Designing an antibody Fv against a Bradyrhizobium immunity protein

An isoleucine on one strand of the target is ringed by side chains from all three heavy-chain binding loops of the starting antibody. It belongs to immunity protein 8 of a polymorphic toxin system from Bradyrhizobium, and the sequence here may be just one domain of that protein.

Target: MNNKPTVARVPQVESMANFKITLARIEMISPNERGEDMGLTFRFDRDQTSFTLPIFLNSREFDDTEMVKVARSKLHDAFKQLYSQCEDWQLSDDERRELARLNVRPNTLVP

Starting design: VH: EVQLVQSGAEVKKPGESLKISCQAFGYTRGLYYDEWIRQMPGQGLEWIGLIFPAFDQTNYNENFKGQATLSADKSSSTAYLQWSSLKASDTAMYFCARQVFFFKELELTNYWGQGTMVTVSS VL: DVVMTQTPLSLPVTPGEPASISCTSGQSPVSSNKFTDSHWYLQKPGQSPKLLIYKDSNRASGVPDRFSGSGSGTDFTLKISRVEAEDVGVYFCSQEVDLHPTFGQGTKLEIK

The two are predicted to dock like this:
């Protein structure tokens, strides 16, 4: 018997709906200590998850045609940092299997 | 400095489609979006939607989703409003407007087109 | 859908006297993280509308300082400290929620 029985693999969560990303607010502000005079607030919506994230820019540092690209780059950098901070919050394959076992037990069965 | 020029008046029959244009003359140096507003004869203003080409974003009045479509051609500095299946109740003056954010001046300015009268009658 | 109610709908004013227009949003601020601002527009006879006040109290470029806006939440007011003949026209308020404006019915200001 060279092959051990394989444990059924917990399905990976690979397909989640995309967030709808919209610009929700544009603010003209007096320059702060970093010279930022632009506030662009993005809204992120997916199912029951909704949040906003303000991006502040210094309009003197960028051409008007670059503002969107710079705002999107700052969003990317923030999400990359957050992803890194949350990386060890992932369930391991063993943890996923254990939770799947618990979630499929009939509540009406008594051993 | 920025001037918005709209296409000419149109007379339509119910069920026909509409495409009106709004061409910008003069360079807009700030962050901006274009919006469409209509005014039925003797009535107030009704917002149709806005297009924000820099963000590839359009926002619509919920009452006009499925009827109105906004688009823009960056090469000609022209915004478009399309309207499918016109009704007599769509008879109105249609305006385009550009909202411009001047961050260094802490100033919002708008520019309005002259309006396009659309008459829908059988 | 936001319903904006303006009062009064007709405003005859003696030149040099103050005027005040009120606007009420029919819907309270949403419970989510939506952003609201109010705006005021003037449409002079035979002209396109023009922005007068934006984001509650800021005067648009070229607007005289006799115009002022105030308020928050669901109630907004436009005041003219001394009405001039050039101020005749229809005044519209709007409430903008996440870049979705809704207009009031308008107030026709006339010189009596």
């Amino acid at each position: 018997m060279n092959n051990k029985p394989t444990v059924a693999r917990v399905p990976q969560v690979e397909s989640m709906a995309n967030f709808k990303i919209t610009l929700a607010r544009i603010e003209m502000i007096s320059p702060n200590e970093r010279g930022e005079d632009m506030g662009l607030t993005f809204r992120f919506d997916r199912d029951q998850t909704s949040f906003t994230l303000p991006i502040f820019l210094n309009s003197r540092e960028f051409d008007d045609t670059e503002m969107v690209k710079v705002a999107r780059s700052k969003l990317h950098d923030a999400f990359k940092q957050l992803y890194s901070q949350c990386e060890d919050w992932q369930l391991s394959d063993d943890e996923r299997r254990e939770l799947a076992r618990l979630n499929v037990r009939p509540n009406t069965l008594v051993p | 400095e920025v001037q918005l020029v709209q296409s000419g008046a149109e007379v339509k029959k119910p069920g026909e489609s509409l495409k009106i244009s709004c061409q910008a003359f003069g360079y807009t140096r700030g962050l901006y979006y274009d919006e469409w507003i209509r005014q039925m004869p003797g009535q107030g203003l009704e917002w149709i939607g806005l297009i924000f080409p820099a963000f590839d974003q359009t926002n619509y009045n919920e009452n006009f989703k499925g009827q109105a479509t906004l688009s823009a051609d960056k090469s000609s500095s022209t915004a478009y409003l399309q309207w499918s299946s016109l009704k007599a109740s769509d008879t109105a003056m249609y305006f385009c407007a550009r909202q411009v954010f001047f961050f260094k001046e802490l100033e919002l300015t708008n520019y309005w087109g002259q309006g396009t009268m659309v008459t829908v009658s059988s | 859908d936001v319903v904006m109610t303006q009062t009064p709908l007709s405003l005859p004013v003696t030149p040099g006297e103050p005027a005040s227009i009120s606007c009420t949003s029919g819907q309270s601020p949403v419970s989510s993280n939506k952003f609201t601002d109010s705006h005021w527009y003037l449409q002079k006879p035979g002209q396109s509308p023009k922005l007068l006040i934006y984001k509650d109290s800021n005067r648009a470029s070229g607007v005289p300082d006799r115009f002022s806006g105030s308020g928050s939440g669901t109630d907004f007011t436009l005041k003219i400290s001394r009405v001039e003949a050039e101020d005749v026209g229809v005044y519209f308020c709007s409430q903008e929620v996440d870049l979705h404006p809704t207009f009031g019915q308008g107030t026709k200001l006339e010189i009596k």

That isoleucine is I26, in a stretch from T22 to I29 that the Fv contacts along with neighbouring strands and helices. Binder residues are marked VH or VL and numbered sequentially along each chain; unmarked residues are the target's. All structures and shifts in binding below come from computation, not experiment. The starting design is the first lead.

1. Problem: What happens with VH L31I/F55W and VL D98G together?

Solution: The design is predicted to bind far worse. In the current lead, VH L31 rests on I26, VH F55 lies against L23, F42 and V68, and VL D98 forms a salt bridge with R43. Glycine cannot make that bridge, and tryptophan may crowd the phenylalanine's site. The new complex cannot be modelled reliably, however, so the cause stays open.

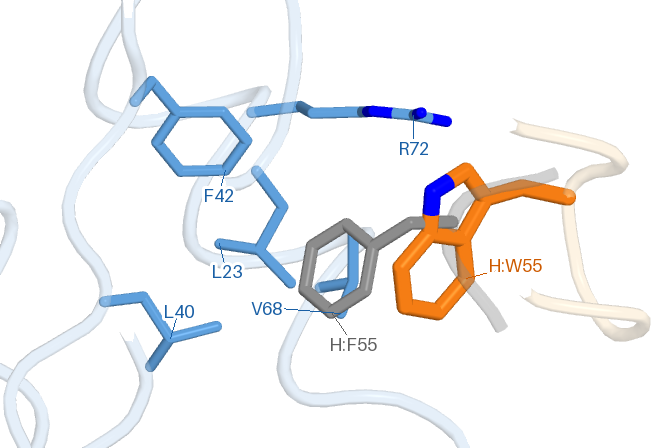
VH F55W near L23, F42, V68 and R72, with the old side chain gray, the new one orange and target residues blue. Only one of the repeated predictions is pictured each time, with dashes for its possible hydrogen bonds; some don't hold up in repeat predictions, and the text doesn't count them.

2. Problem: How does VL K34R, in CDR-L1, affect binding?

Solution: Predicted binding is essentially unchanged. The lysine only grazes R43, and the arginine sets its positive charge close to that residue's own. Any repulsion seems to cost little, and the current lead stays.

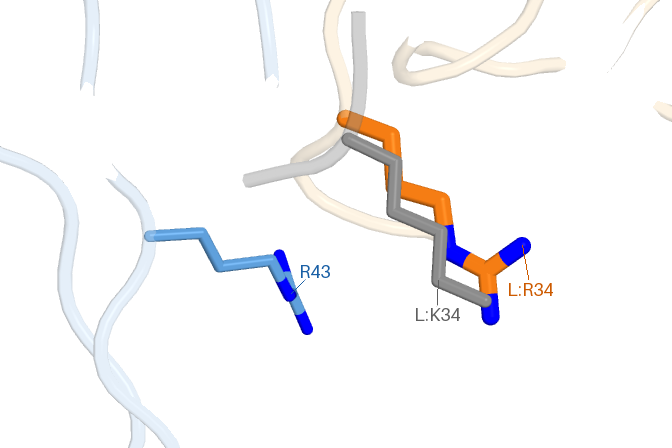
VL K34R beside R43.

3. Problem: What does VH K104I do in CDR-H3?

Solution: It is predicted to be harmless, with no clear gain. Isoleucine leans on R60 as lysine does, while neighbouring VH F103 trades M67 for S59. The positive charge appears dispensable, but the change is not kept.

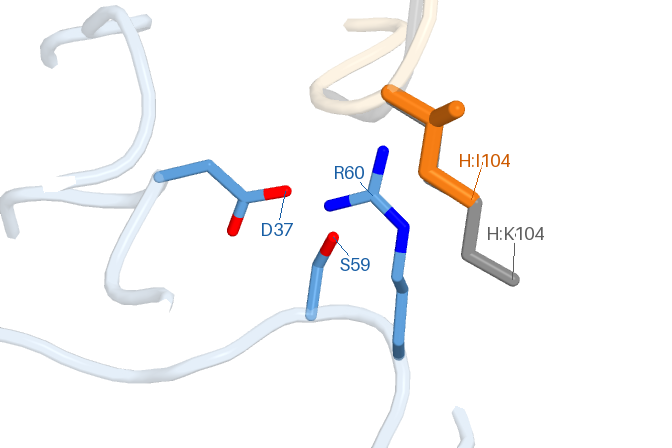
VH K104I with D37, S59 and R60.

4. Problem: How does the Fv fare with VH A54V/F55R and VL S32Y?

Solution: Predicted affinity is lower. Arginine at VH 55 keeps the backbone hydrogen bond to R72 but gives up L23, F42 and V68, and places like charges together. VH Q57 also loses its hold on L23. VH 54 makes only glancing contact before and after, and VL 32 none that persists. Losing the aromatic ring from a hydrophobic patch is the likeliest cause, though it is not tested alone.

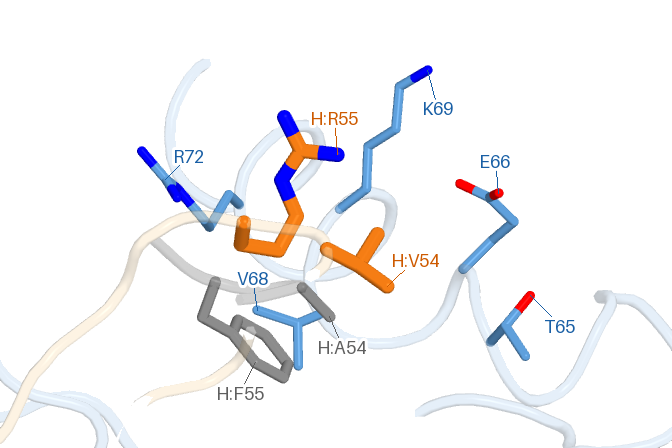
VH A54V/F55R near T65, V68 and R72, with the old binder overlaid on the new pose.

5. Problem: What follows from a larger ring in CDR-H3, VH F101W?

Solution: The design is predicted to bind about as well as the current lead. Tryptophan covers I26 and M28 just as phenylalanine does, while VH Y33 slips off I26. The extra bulk reaches nothing new and is not adopted.

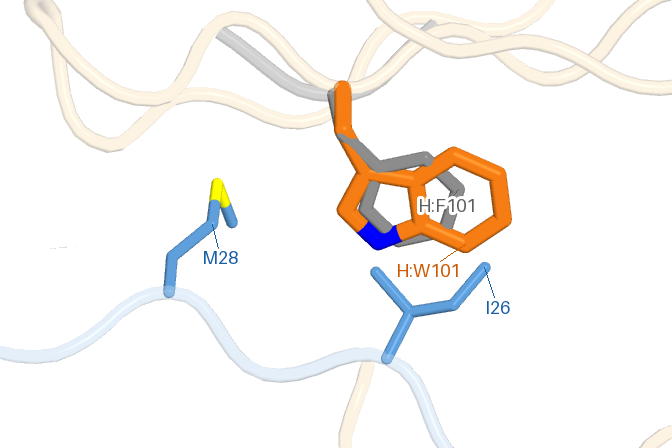
VH F101W with I26 and M28.

6. Problem: And from a small polar residue two places along, VH F103T?

Solution: This change is predicted to be harmful. Phenylalanine spans I26, E27, M28, D37, M38 and M67. Threonine keeps the last two and picks up S59, but no longer reaches the central strand. A large hydrophobic side chain seems needed to bridge this surface.

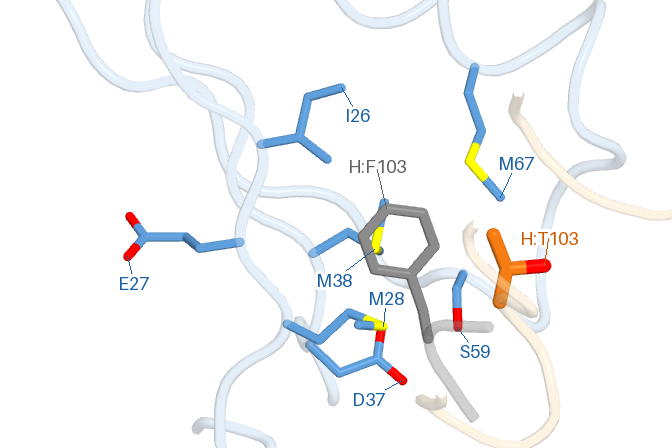
VH F103T among I26, E27, M28, M38, S59 and M67.

7. Problem: What is the combined effect of VH L31F/F103L/L106W?

Solution: The Fv is predicted to bind more weakly. The new VH F31 extends from I26 to M38 and L40, and VH W106 adds P31 and D37. Yet leucine at VH 103 lets go of I26, E27 and M28, as threonine does. The backbone hydrogen bond from VH G30 to D64 disappears too, as does the contact of VH K104 with R60. The added bulk apparently fails to repay these losses.

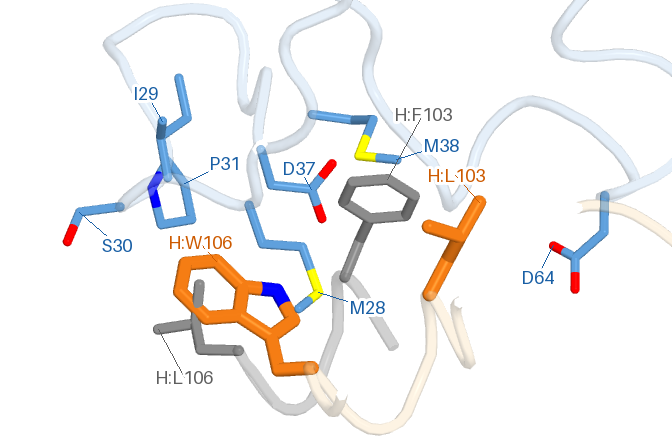
VH F103L/L106W near M28, I29, S30, P31, D37 and M38.

8. Problem: Where do VH K104Q and VL K34R/D98E leave the design?

Solution: Predicted binding is improved, and this becomes the current lead. Glutamine stays against R60 without bringing a positive charge to it. The longer VL E98 keeps the salt bridge to R43 and the contact with A24, and now also lies along R43, as does VL R34. Closer fit around R43 may help. VL K34R alone makes no predicted difference, which points to the other changes or the combination, but no single one can take the credit.

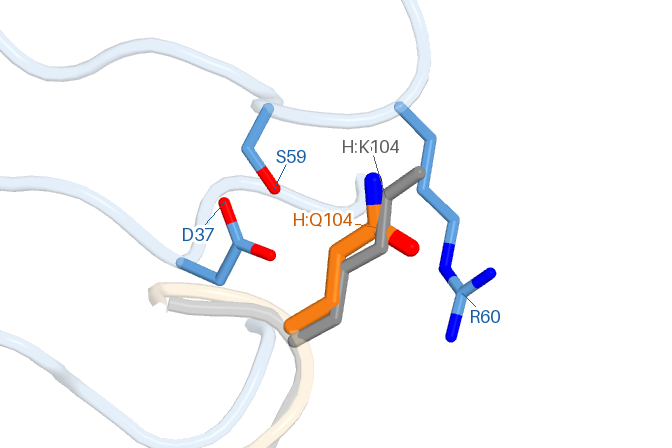
VH K104Q with D37, S59 and R60.

9. Problem: What does reversing a charge with VL R34D do?

Solution: Predicted affinity stays about level. Aspartate leaves R43, ending the like-charge pairing, and a backbone hydrogen bond forms with R25. Lysine, arginine and aspartate all appear tolerated here, so charge probably matters little. The current lead keeps its arginine.

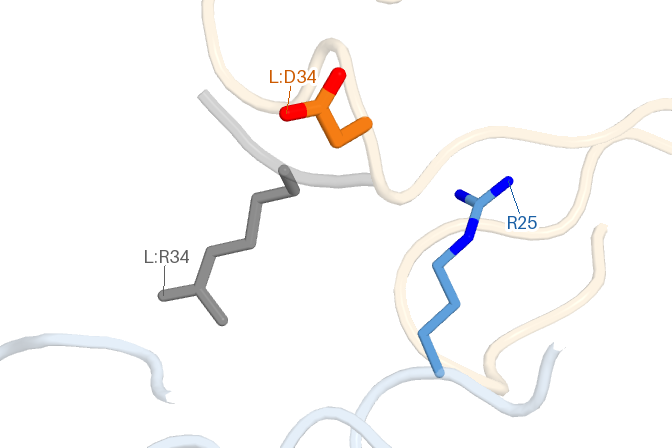
VL R34D near R25, with the old binder overlaid on the new pose.

10. Problem: How does VH F52I, in CDR-H2, change things?

Solution: The design is predicted to bind more tightly and takes over as the current lead. Phenylalanine touches both L23 and I26, whereas isoleucine touches only L23. Meanwhile VH L31 and VH Y33 settle onto I26, so the smaller side chain may leave CDR-H1 more room. Those contacts also return in design 9 without a gain, so they are at best a partial explanation.

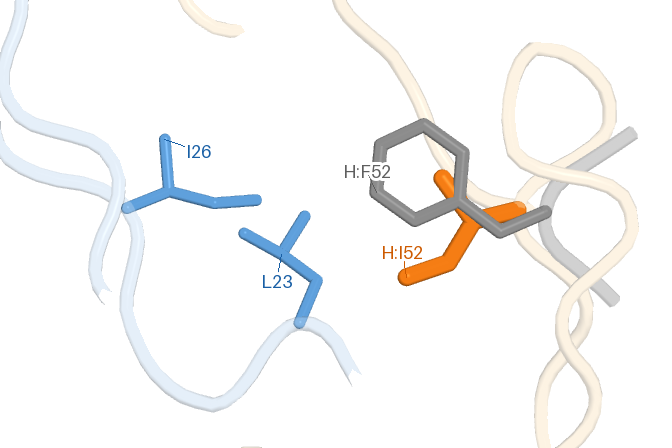
VH F52I with L23 and I26.

11. Problem: What comes of VH R29K/Q57L with VL L99V?

Solution: Predicted binding is sharply reduced. In the current lead, VH R29 just brushes D64, VH Q57 hydrogen-bonds to the backbone of L23, and VL L99 covers L23 and A24. Leucine cannot supply that hydrogen bond, and valine has less reach. Either could matter, but the model yields no trustworthy complex to inspect.

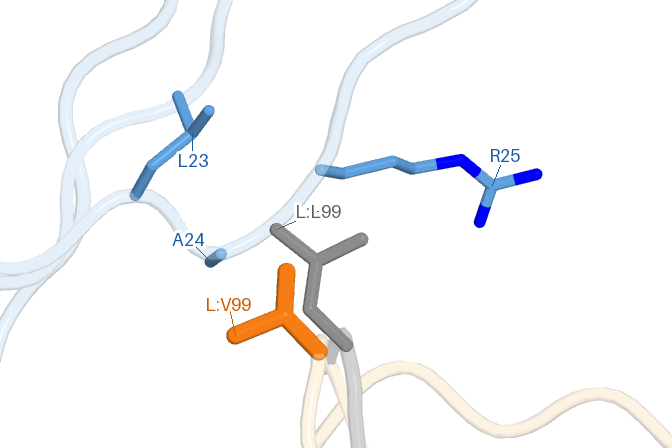
VL L99V near L23, A24 and R25.

12. Problem: How does a small hydrophobic residue fare in VH F103V?

Solution: It is predicted to bind worse. Valine keeps M28 and M38 and gains D37 and S59, but loses I26 and E27, while VL Y54 comes away from M28. Together with the threonine result, this suggests that hydrophobicity without the ring's reach is not enough.

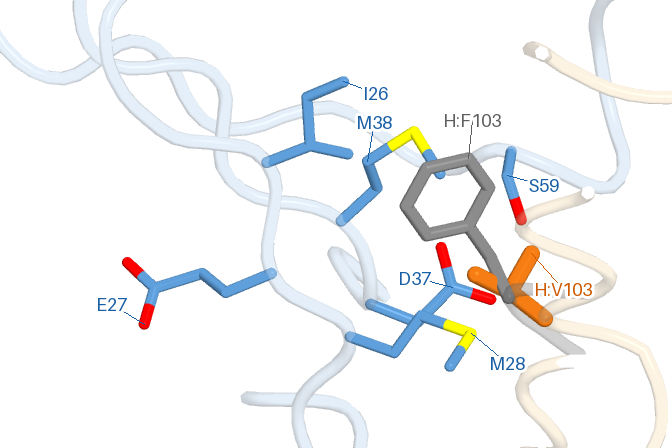
VH F103V among I26, E27, M28, D37, M38 and S59.

13. Problem: What is the effect of VH L31Y/F55I/F103S?

Solution: Predicted affinity is much lower. Tyrosine at VH 31 adds V68, and isoleucine at VH 55 exchanges F42 for R72. Serine at VH 103 abandons I26, E27, M28 and M38 and hydrogen-bonds to D64, which VH G30 releases. The new polar bonds probably cannot replace the lost hydrophobic contact, although all three changes may contribute.

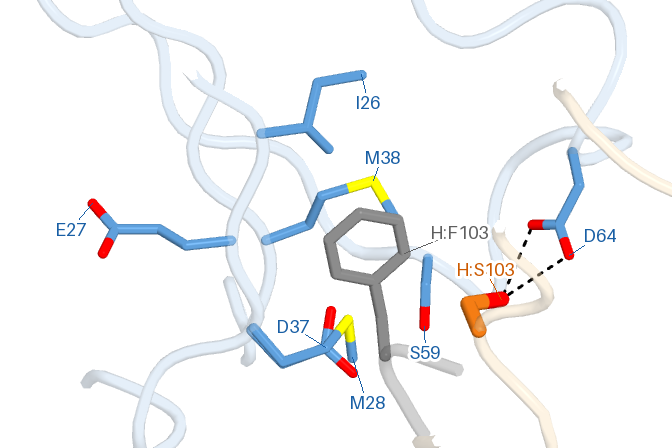
VH F103S with I26, M28, M38 and D64.

14. Problem: What does VL L99E do in CDR-L3?

Solution: Predicted binding is reduced. Leucine sits against L23 and A24, while glutamate loses L23 and only skims A24. Unlike the acid next door, it finds no salt bridge, and a charge is likely a poor match for these nonpolar residues.

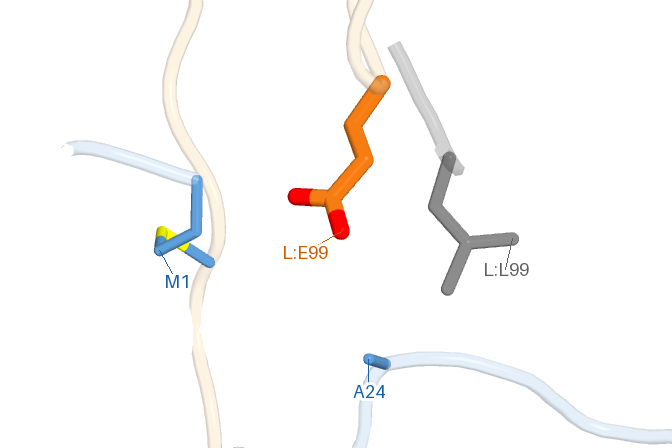
VL L99E with M1 and A24, with the old binder overlaid on the new pose.

The best design overall is design 10, which carries VH F52I/K104Q and VL K34R/D98E. It is predicted to bind far better than the start, with moderate confidence in the modelled interface.

Final design: VH: EVQLVQSGAEVKKPGESLKISCQAFGYTRGLYYDEWIRQMPGQGLEWIGLIIPAFDQTNYNENFKGQATLSADKSSSTAYLQWSSLKASDTAMYFCARQVFFFQELELTNYWGQGTMVTVSS VL: DVVMTQTPLSLPVTPGEPASISCTSGQSPVSSNRFTDSHWYLQKPGQSPKLLIYKDSNRASGVPDRFSGSGSGTDFTLKISRVEAEDVGVYFCSQEVELHPTFGQGTKLEIK

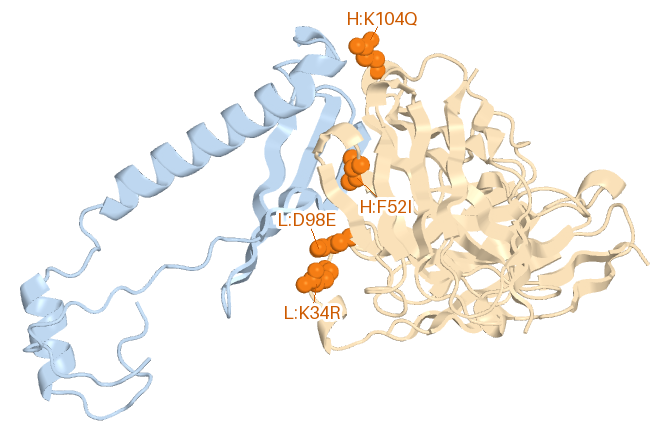
The whole final complex, with the target pale blue, the binder pale orange and side chains that differ from the start as orange spheres.

The predictions favor hydrophobic cover along the target's strand from L23 to M28. Phenylalanine at VH 103 has the clearest support, reaching I26, E27, M28 and M38. At L23 they favor leucine at VL 99 and isoleucine over phenylalanine at VH 52. Phenylalanine at VH 55 and the hydrogen-bonding glutamine at VH 57 look worth keeping, though both are changed only in groups.

Around this core, the best design pairs acids with arginines, VL D37 with R25 and VL E98 with R43, and sets a neutral glutamine at VH 104 beside S59 and R60. VL 34 accepts either charge, and VH 101 either phenylalanine or tryptophan. The predictions argue against shrinking VH 103 or putting an acid at VL 99 and, less firmly, against a positive charge at VH 55 next to R72.